Engineer: A phenylalanine on a loop, beside a run of strands, marks the site on our target, a phage protein.

The target sequence, possibly a single domain: MKNFNKEVFDVLRTDAIIKTELGGEFIYQFVKGNDKTDIWITFSELNRSPGVYAENEEKTSNVMYQVDIWSMSPIKTQLKSAVQAAMKKLSFQRISTFPDYEMDTKIYRYGFRFLTEIMN

The starting minibinder: SELDDQLDELVRRMQQVRQRMQALAAKNPDVFRFMFLANPGASSSDSSSAFKEAVELDREYQQLQKEFAKVFVRKREAQ

This is the structural model for those sequences.
Amino acid sequence: MKNFNKEVFDVLRTDAIIKTELGGEFIYQFVKGNDKTDIWITFSELNRSPGVYAENEEKTSNVMYQVDIWSMSPIKTQLKSAVQAAMKKLSFQRISTFPDYEMDTKIYRYGFRFLTEIMN
Amino acid sequence: SELDDQLDELVRRMQQVRQRMQALAAKNPDVFRFMFLANPGASSSDSSSAFKEAVELDREYQQLQKEFAKVFVRKREAQ
């Protein structure tokens, strides 16, 4: 069963707009690493579910990823758009977004849920 | 450190929630895709119960992500 972690990592870290806006390749699977940066991206596969059945067999799977932009300052629309466009290259469609701001720590988050259907 | 221990525990808890989400999604197609569109209190059916559980797991996961970010910032400020 295909795992998209490498593909998601590569598509996000090689995007020119994302790299410019982050000031580097600050893309982490699951949780942030030790780099000192004020803006970074995390991603993870959240779950999978059965897709289409044919002949009493599961022919496809739906794969859900969560991608989060984290920042100590407001997150620019250009970065949000670049993340969505990068994921679309892998055939992931955005199904929801989760903007958030934590006042105590002054952290902004813009989260995405992405979904794709794959052949088994 | 105490903050590193807190971050480690939050990672473990987030992974546990993801495992529960995966188990639910495997048995209940589309539950996480449509969880906010369903009426989770409509009946005792497995589908209705699954949507309610999906919403609860999603809320728990998002809260853990926020807590991780808070502890991470505290660790960074202590350095």
């Amino acid at each position: 069963m295909k795992n998209f972690n490498k593909e998601v990592f590569d598509v996000l870290r090689t995007d020119a707009i994302i790299k410019t806006e982050l000031g580097g390749e600050f893309i982490y699977q699951f949780v942030k690493g030790n780099d000192k940066t004020d803006i970074w991206i995390t991603f993870s596969e959240l779950n999978r579910s059965p897709g289409v059945y044919a002949e009493n067999e599961e022919k496809t799977s739906n794969v859900m990823y969560q991608v989060d932009i984290w920042s100590m300052s407001p997150i620019k629309t250009q970065l949000k758009s670049a993340v969505q466009a990068a994921m679309k290259k892998l055939s992931f469609q955005r199904i929801s977004t989760f903007p958030d701001y934590e006042m105590d720590t002054k952290i902004y988050r813009y989260g995405f849920r992405f979904l794709t259907e794959i052949m088994n | 450190s105490e903050l590193d221990d807190q971050l480690d525990e939050l990672v473990r808890r987030m992974q546990q929630v993801r495992q529960r989400m995966q188990a639910l999604a495997a048995k209940n197609p589309d539950v996480f895709r449509f969880m906010f569109l369903a009426n989770p209190g409509a009946s005792s059916s497995d589908s209705s119960s699954a949507f309610k559980e999906a919403v609860e797991l999603d809320r728990e996961y998002q809260q853990l992500q926020k807590e991780f970010a808070k502890v991470f910032v505290r660790k960074r400020e202590a350095q």

Analyst: That is target Phe30, which meets the first of the binder's three helices. All structures and binding outcomes here are computed, not measured. Each round mutates the best binder so far, the template, and is judged against it.

Engineer: Should D8I be avoided?

Analyst: No, it boosts predicted binding and joins the template. Neither aspartate nor isoleucine at this helix 1 position touches the target steadily, so contacts don't explain the gain.

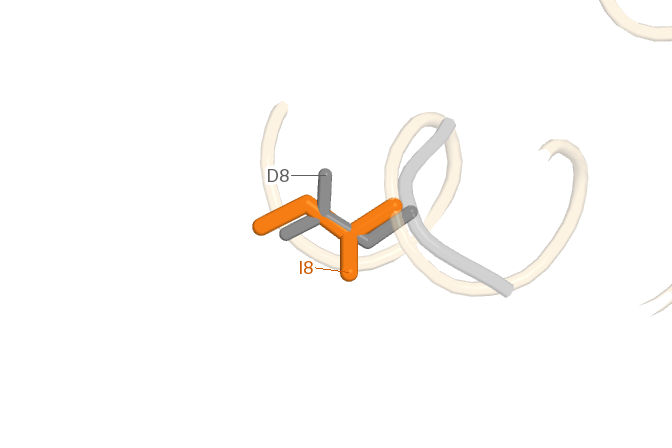
D8I, with no target residue near enough to draw; close-ups show old side chains in gray, new ones in orange and target residues in blue. These views use one predicted model apiece and draw its polar contacts as dashes; only those that persist from model to model count as bonds in the text.

Engineer: What happens to binding if we go with F68M?

Analyst: The prediction is roughly unchanged, so the template stays. Methionine in helix 3 rests against target Val31 as phenylalanine does, apparently a fair hydrophobic substitute, although helix 1 loses contacts with target Phe30.

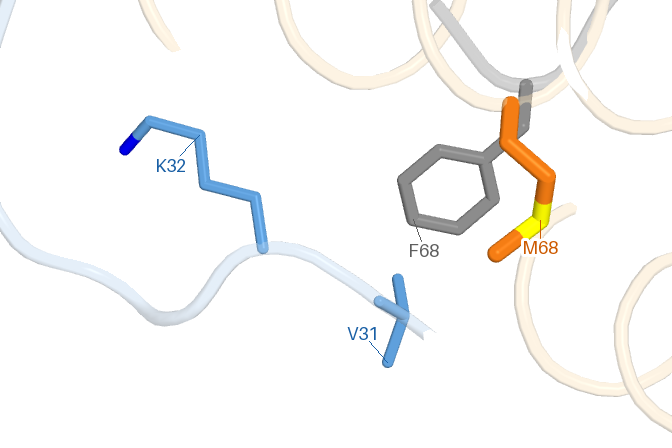
F68M beside target Val31 and Lys32.

Engineer: Is Q22D+Q62V+Q65F favourable or unfavourable?

Analyst: Strongly unfavourable in the prediction, and dropped. The binder can no longer be placed reliably. In the template, Gln22 hydrogen-bonds to the backbone of target Arg48, Gln62 to target Arg109, and Gln65 to target Gln66, Asp68 and Arg109. Removing these amides probably dismantles that network, but no single mutation can be blamed.

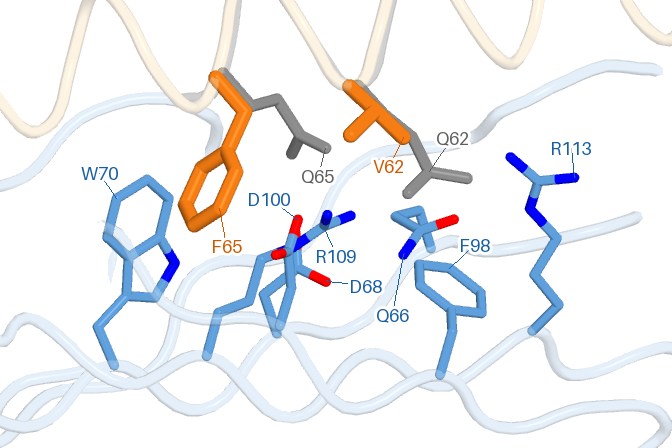
Q65F and Q62V near target Gln66, Asp68, Trp70, Phe98 and Arg109.

Engineer: Is binding diminished in the M21K+F32N variant?

Analyst: Yes, predicted binding is diminished, so neither is kept. Lysine preserves methionine's contact with target Leu46. In helix 2, asparagine touches target Ser49, whereas phenylalanine covers target Asn47 and Met64. Either a charge beside leucine or the missing ring could be responsible.

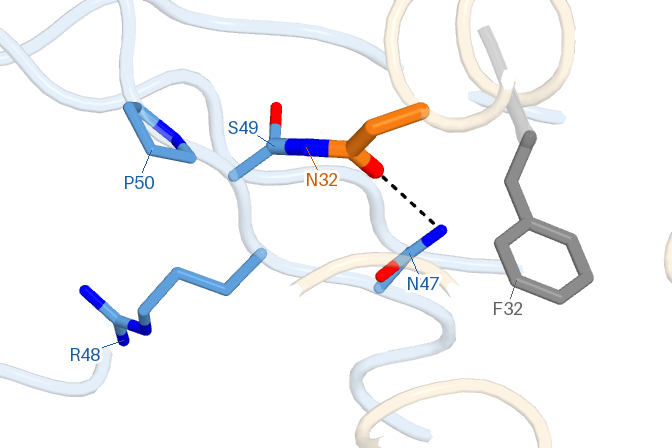
F32N near target Asn47 and Ser49, with the old binder overlaid on the new pose.

Engineer: Should we avoid P29V+R76L?

Analyst: Yes, modelled binding drops, and the template stands. The binder's loop loses its contact with target Pro50. In helix 3, leucine lies against target Lys36 but cannot reproduce arginine's salt bridge to target Asp38 or its hydrogen bond to the Thr37 backbone. Either site may account for the drop.

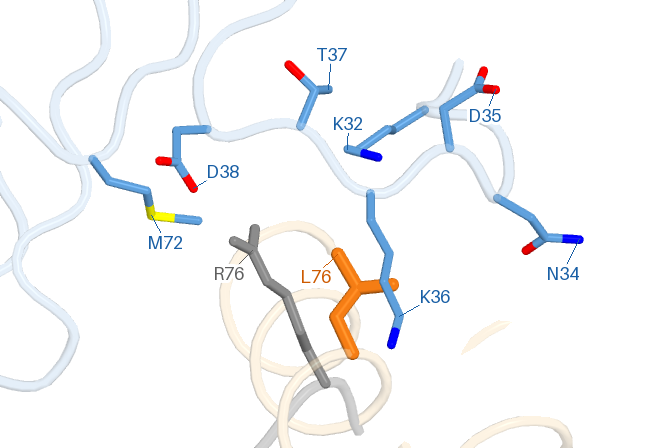
R76L near target Lys36, Thr37 and Asp38.

Engineer: What happens with F32S+F72Y?

Analyst: Little changes in predicted binding, so both are set aside. Serine only grazes the target, giving up the ring's packing against target Asn47 and Met64. Tyrosine keeps target Lys32, adds Trp40 and Met72, and hydrogen-bonds to the Thr37 backbone. A loss and a gain may be cancelling.

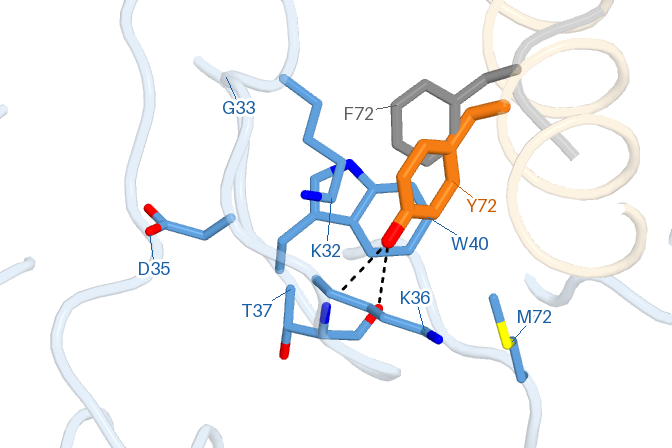
F72Y among target Lys32, Thr37, Trp40 and Met72.

Engineer: Tell me whether Q22G+Q65I+R76T is favourable or unfavourable.

Analyst: It is predicted to be very unfavourable, and is discarded. Isoleucine still touches target Trp70, but cannot hydrogen-bond to target Gln66, Asp68 and Arg109. Glycine loses the bond to target Arg48, and threonine has no steady partner. Packing alone seems a poor replacement for these polar links.

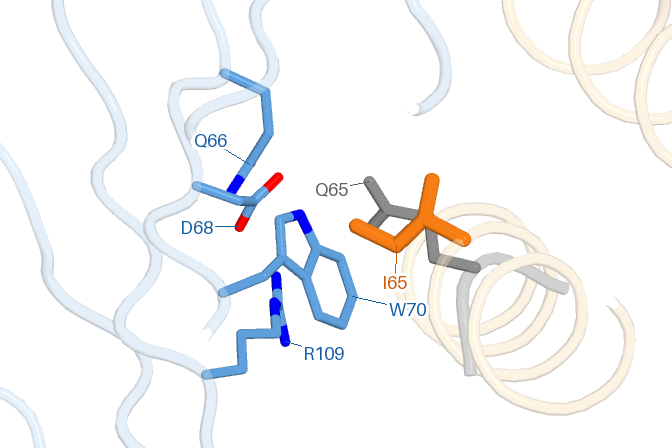
Q65I facing target Gln66, Asp68, Trp70 and Arg109.

Engineer: Is binding diminished with D58W+Q65W?

Analyst: Yes, severely in the prediction, with no dependable binding arrangement, so the template holds. Binder Asp58 normally forms a salt bridge with target Arg113. Two bulky rings remove that charge and the Gln65 amide, and may also crowd helix 3 off the strands.

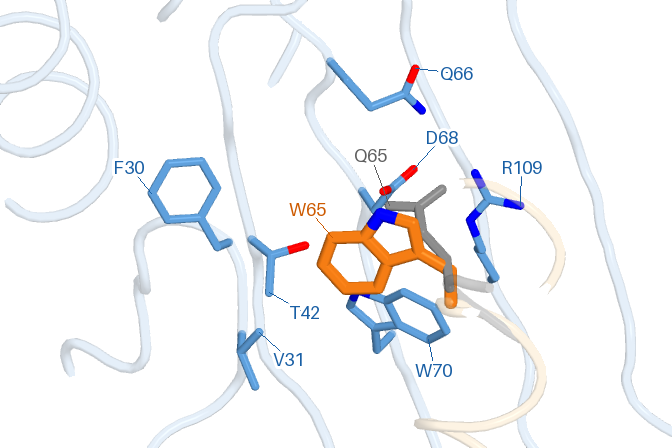
Q65W near target Gln66, Asp68, Trp70 and Arg109.

Engineer: Should Y61F+F68H be avoided?

Analyst: No, computed binding rises, and both enter the template. Phenylalanine keeps tyrosine's contact with target Leu46 and adds Phe30, while histidine maintains the contact with target Val31. Shedding a hydroxyl plausibly suits this hydrophobic patch, though this round cannot separate the two mutations.

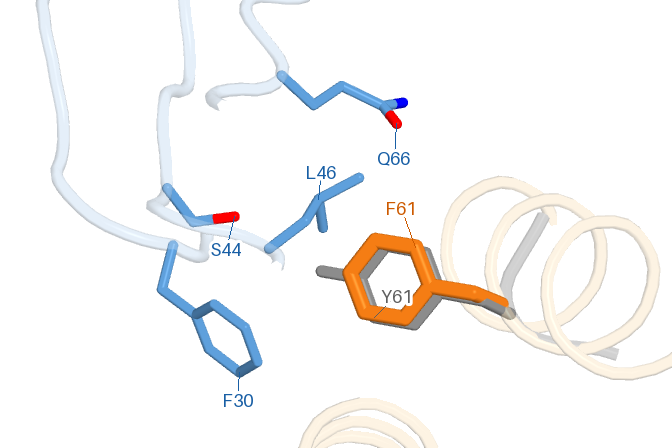
Y61F beside target Phe30 and Leu46.

Engineer: What happens to binding with A26Y?

Analyst: Nothing much is predicted, and alanine stays. Tyrosine reaches target Pro50, which alanine hardly touches, but binder Arg18 loses its contacts with target Phe30 and Glu45, perhaps offsetting the addition.

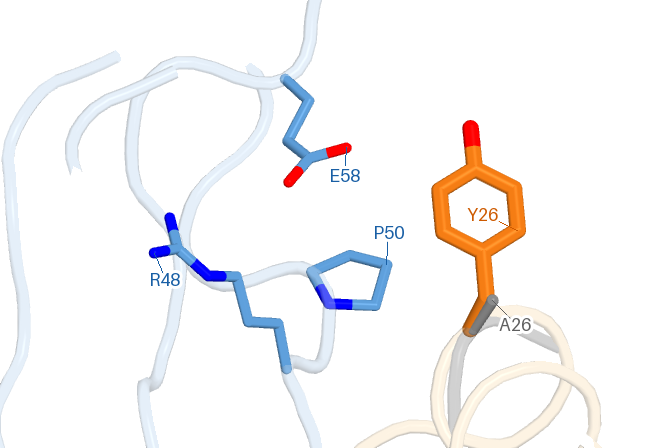
A26Y near target Arg48 and Pro50.

Engineer: Would you call A25E+A26E favourable or unfavourable?

Analyst: Highly unfavourable, as modelled, so both alanines remain. Binder Glu25 gains a hydrogen bond to target Asn47, while binder Glu26 finds no steady partner. Nearby, binder Gln22 loses its hold on target Asn47 and Arg48. Long, charged side chains may keep this end of helix 1 from seating closely.

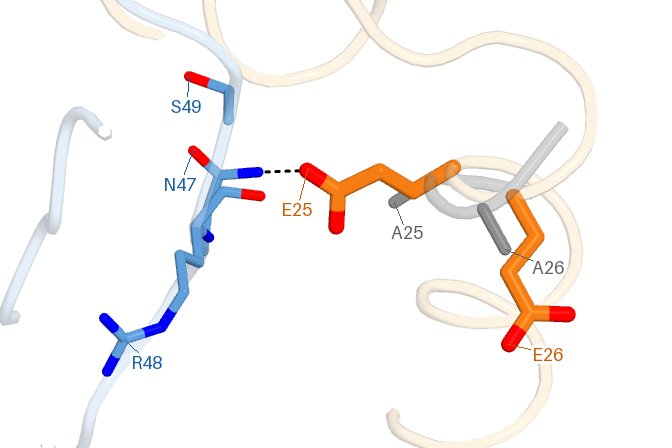
A25E+A26E near target Asn47, Arg48 and Ser49, with the old binder overlaid on the new pose.

Engineer: Is binding diminished in the L37A+F61Y variant?

Analyst: No, predicted binding is about the same, and the template is unchanged. Neither residue at binder position 37 makes steady contact here. Restoring tyrosine keeps target Leu46 but loses Phe30, and the neutral result cautions against crediting the earlier gain to Y61F alone.

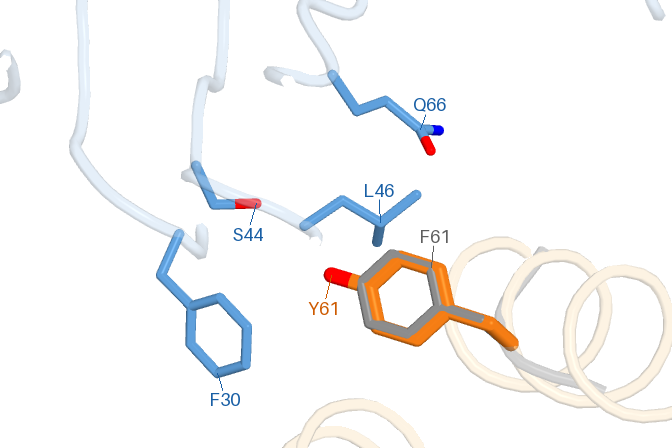
F61Y beside target Phe30 and Leu46.

Engineer: Is A25T+Q79I one to avoid?

Analyst: Yes, expected binding drops, so it is left out. Threonine hydrogen-bonds to target Asn47, but binder Gln22 stops packing there. At the binder's tail, isoleucine forfeits glutamine's hydrogen bond to target Lys36. Position 25 may need to stay small, though the tail could share the blame.

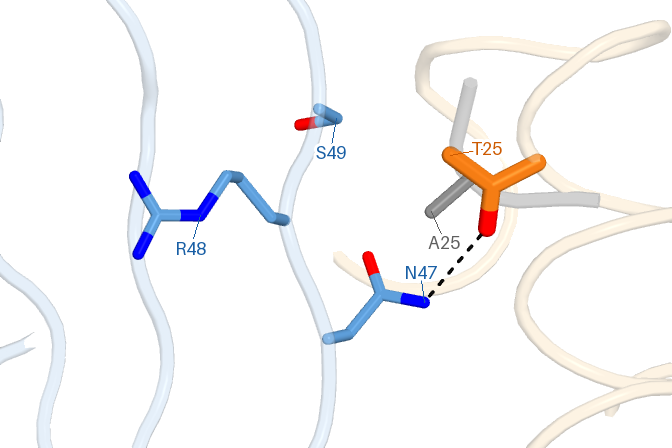
A25T near target Asn47, Arg48 and Ser49.

Engineer: What happens if we go with R18L+R76Q?

Analyst: Predicted binding improves, making this the template. Leucine retains arginine's packing against target Phe30 and Leu46, without the bond to the Glu45 backbone. Glutamine gives up the links to target Thr37 and Asp38 and merely brushes that loop. An uncharged residue may suit the hydrophobic patch better, and the Arg76 salt bridge appears dispensable in this combination.

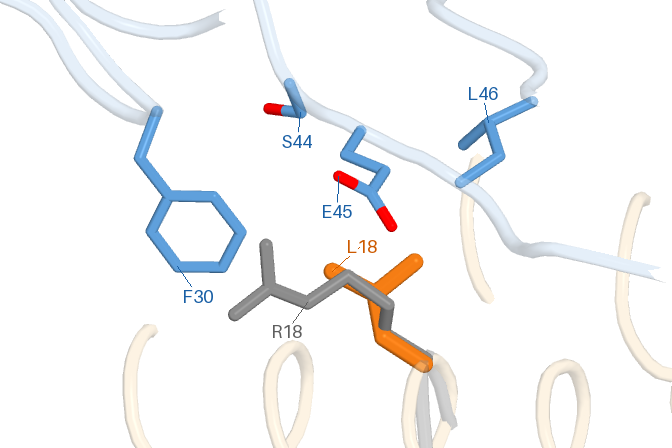
R18L beside target Phe30, Glu45 and Leu46.

Engineer: Is Q15R+F72E+V73I favourable or unfavourable?

Analyst: Favourable in the prediction, and all three carry forward. Arginine keeps the contact with target Phe30. Glutamate stays against target Lys32, a complementary charge, although no salt bridge appears. Isoleucine adds target Trp40 to valine's contacts with target Met72 and Ile107. Binder Lys75 and Gln76 also gain hydrogen bonds to the neighbouring target loop, so the end of helix 3 may fit more snugly.

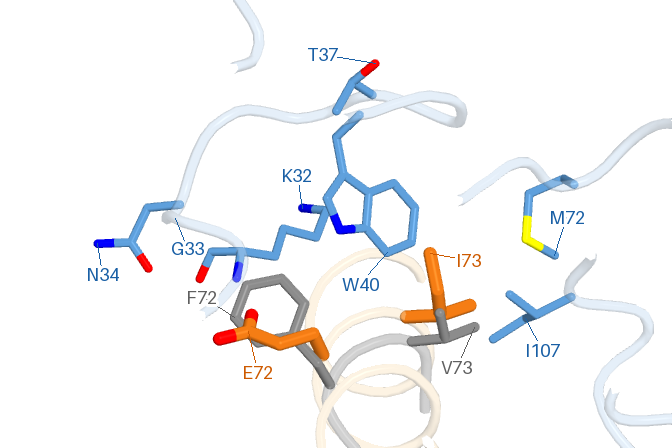
V73I and F72E among target Lys32, Trp40, Met72 and Ile107.

Engineer: Does L18F+D58Y diminish binding?

Analyst: Yes, modelled binding falls sharply, and the pair is rejected. Phenylalanine keeps target Phe30 but trades Leu46 for Glu45. Tyrosine replaces the salt bridge to target Arg113 with a hydrogen bond. Binder Val11 and Gln22 also lose contacts, suggesting that the added bulk shifts helix 1.

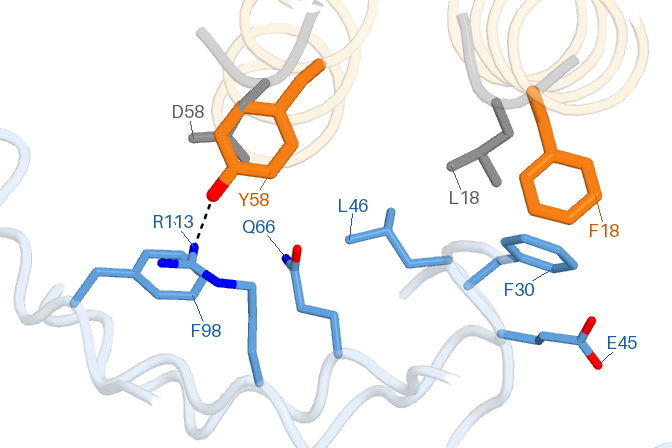
L18F+D58Y near target Phe30, Glu45, Leu46 and Arg113.

Engineer: Should F36Y be avoided?

Analyst: Not necessarily; it is predicted to be neutral, and the template keeps phenylalanine. Either ring in helix 2 sits against target Leu46, Met64, Ile95 and Arg113, and the hydroxyl adds no hydrogen bond to the target.

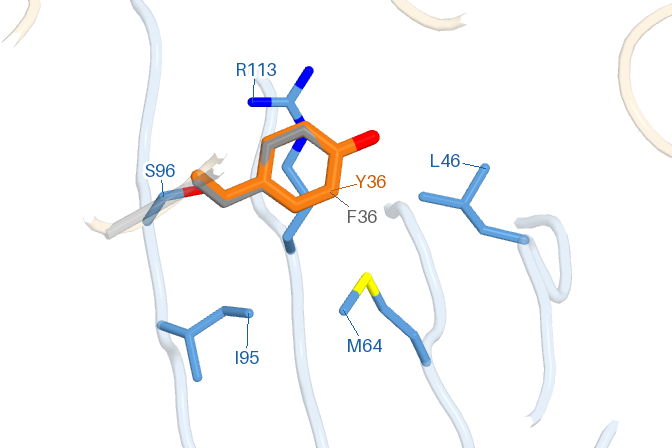
F36Y among target Leu46, Met64, Ile95 and Arg113.

Engineer: Which design comes out best overall?

Analyst: The one carrying D8I+Q15R+R18L+Y61F+F68H+F72E+V73I+R76Q. It is predicted to bind far better than the start, with a confidently modelled interface.

Its sequence: SELDDQLIELVRRMRQVLQRMQALAAKNPDVFRFMFLANPGASSSDSSSAFKEAVELDREFQQLQKEHAKVEIRKQEAQ

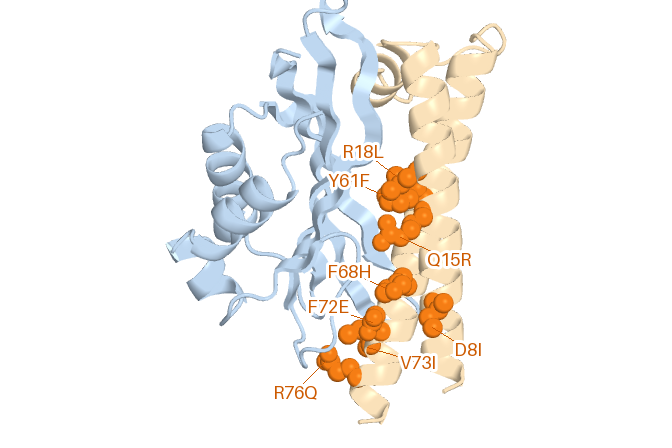
The final complex, with the target pale blue, the binder pale orange and side chains that differ from the start as orange spheres.

Engineer: So what does this target want from a binder?

Analyst: The predictions favour hydrophobic packing around a polar centre. Binder Leu18 and Phe61 cover target Phe30 and Leu46, an aromatic ring at binder position 36 covers target Met64 and Ile95, and binder Ile73 meets target Trp40, Met72 and Ile107. For polar links, they favour binder Gln65 against target Gln66, Asp68 and Arg109, binder Asp58 opposite target Arg113, and binder Gln22 on the backbone of target Arg48. Binder position 68 tolerates several side chains.

They disfavour hydrophobic replacements for binder Gln65, aromatic rings in place of Asp58, and enlarging Ala25. Those mutations always come with others, so each warning is an inference. Overall, the predictions favour preserving the polar centre while refining the packing around it with modestly sized side chains.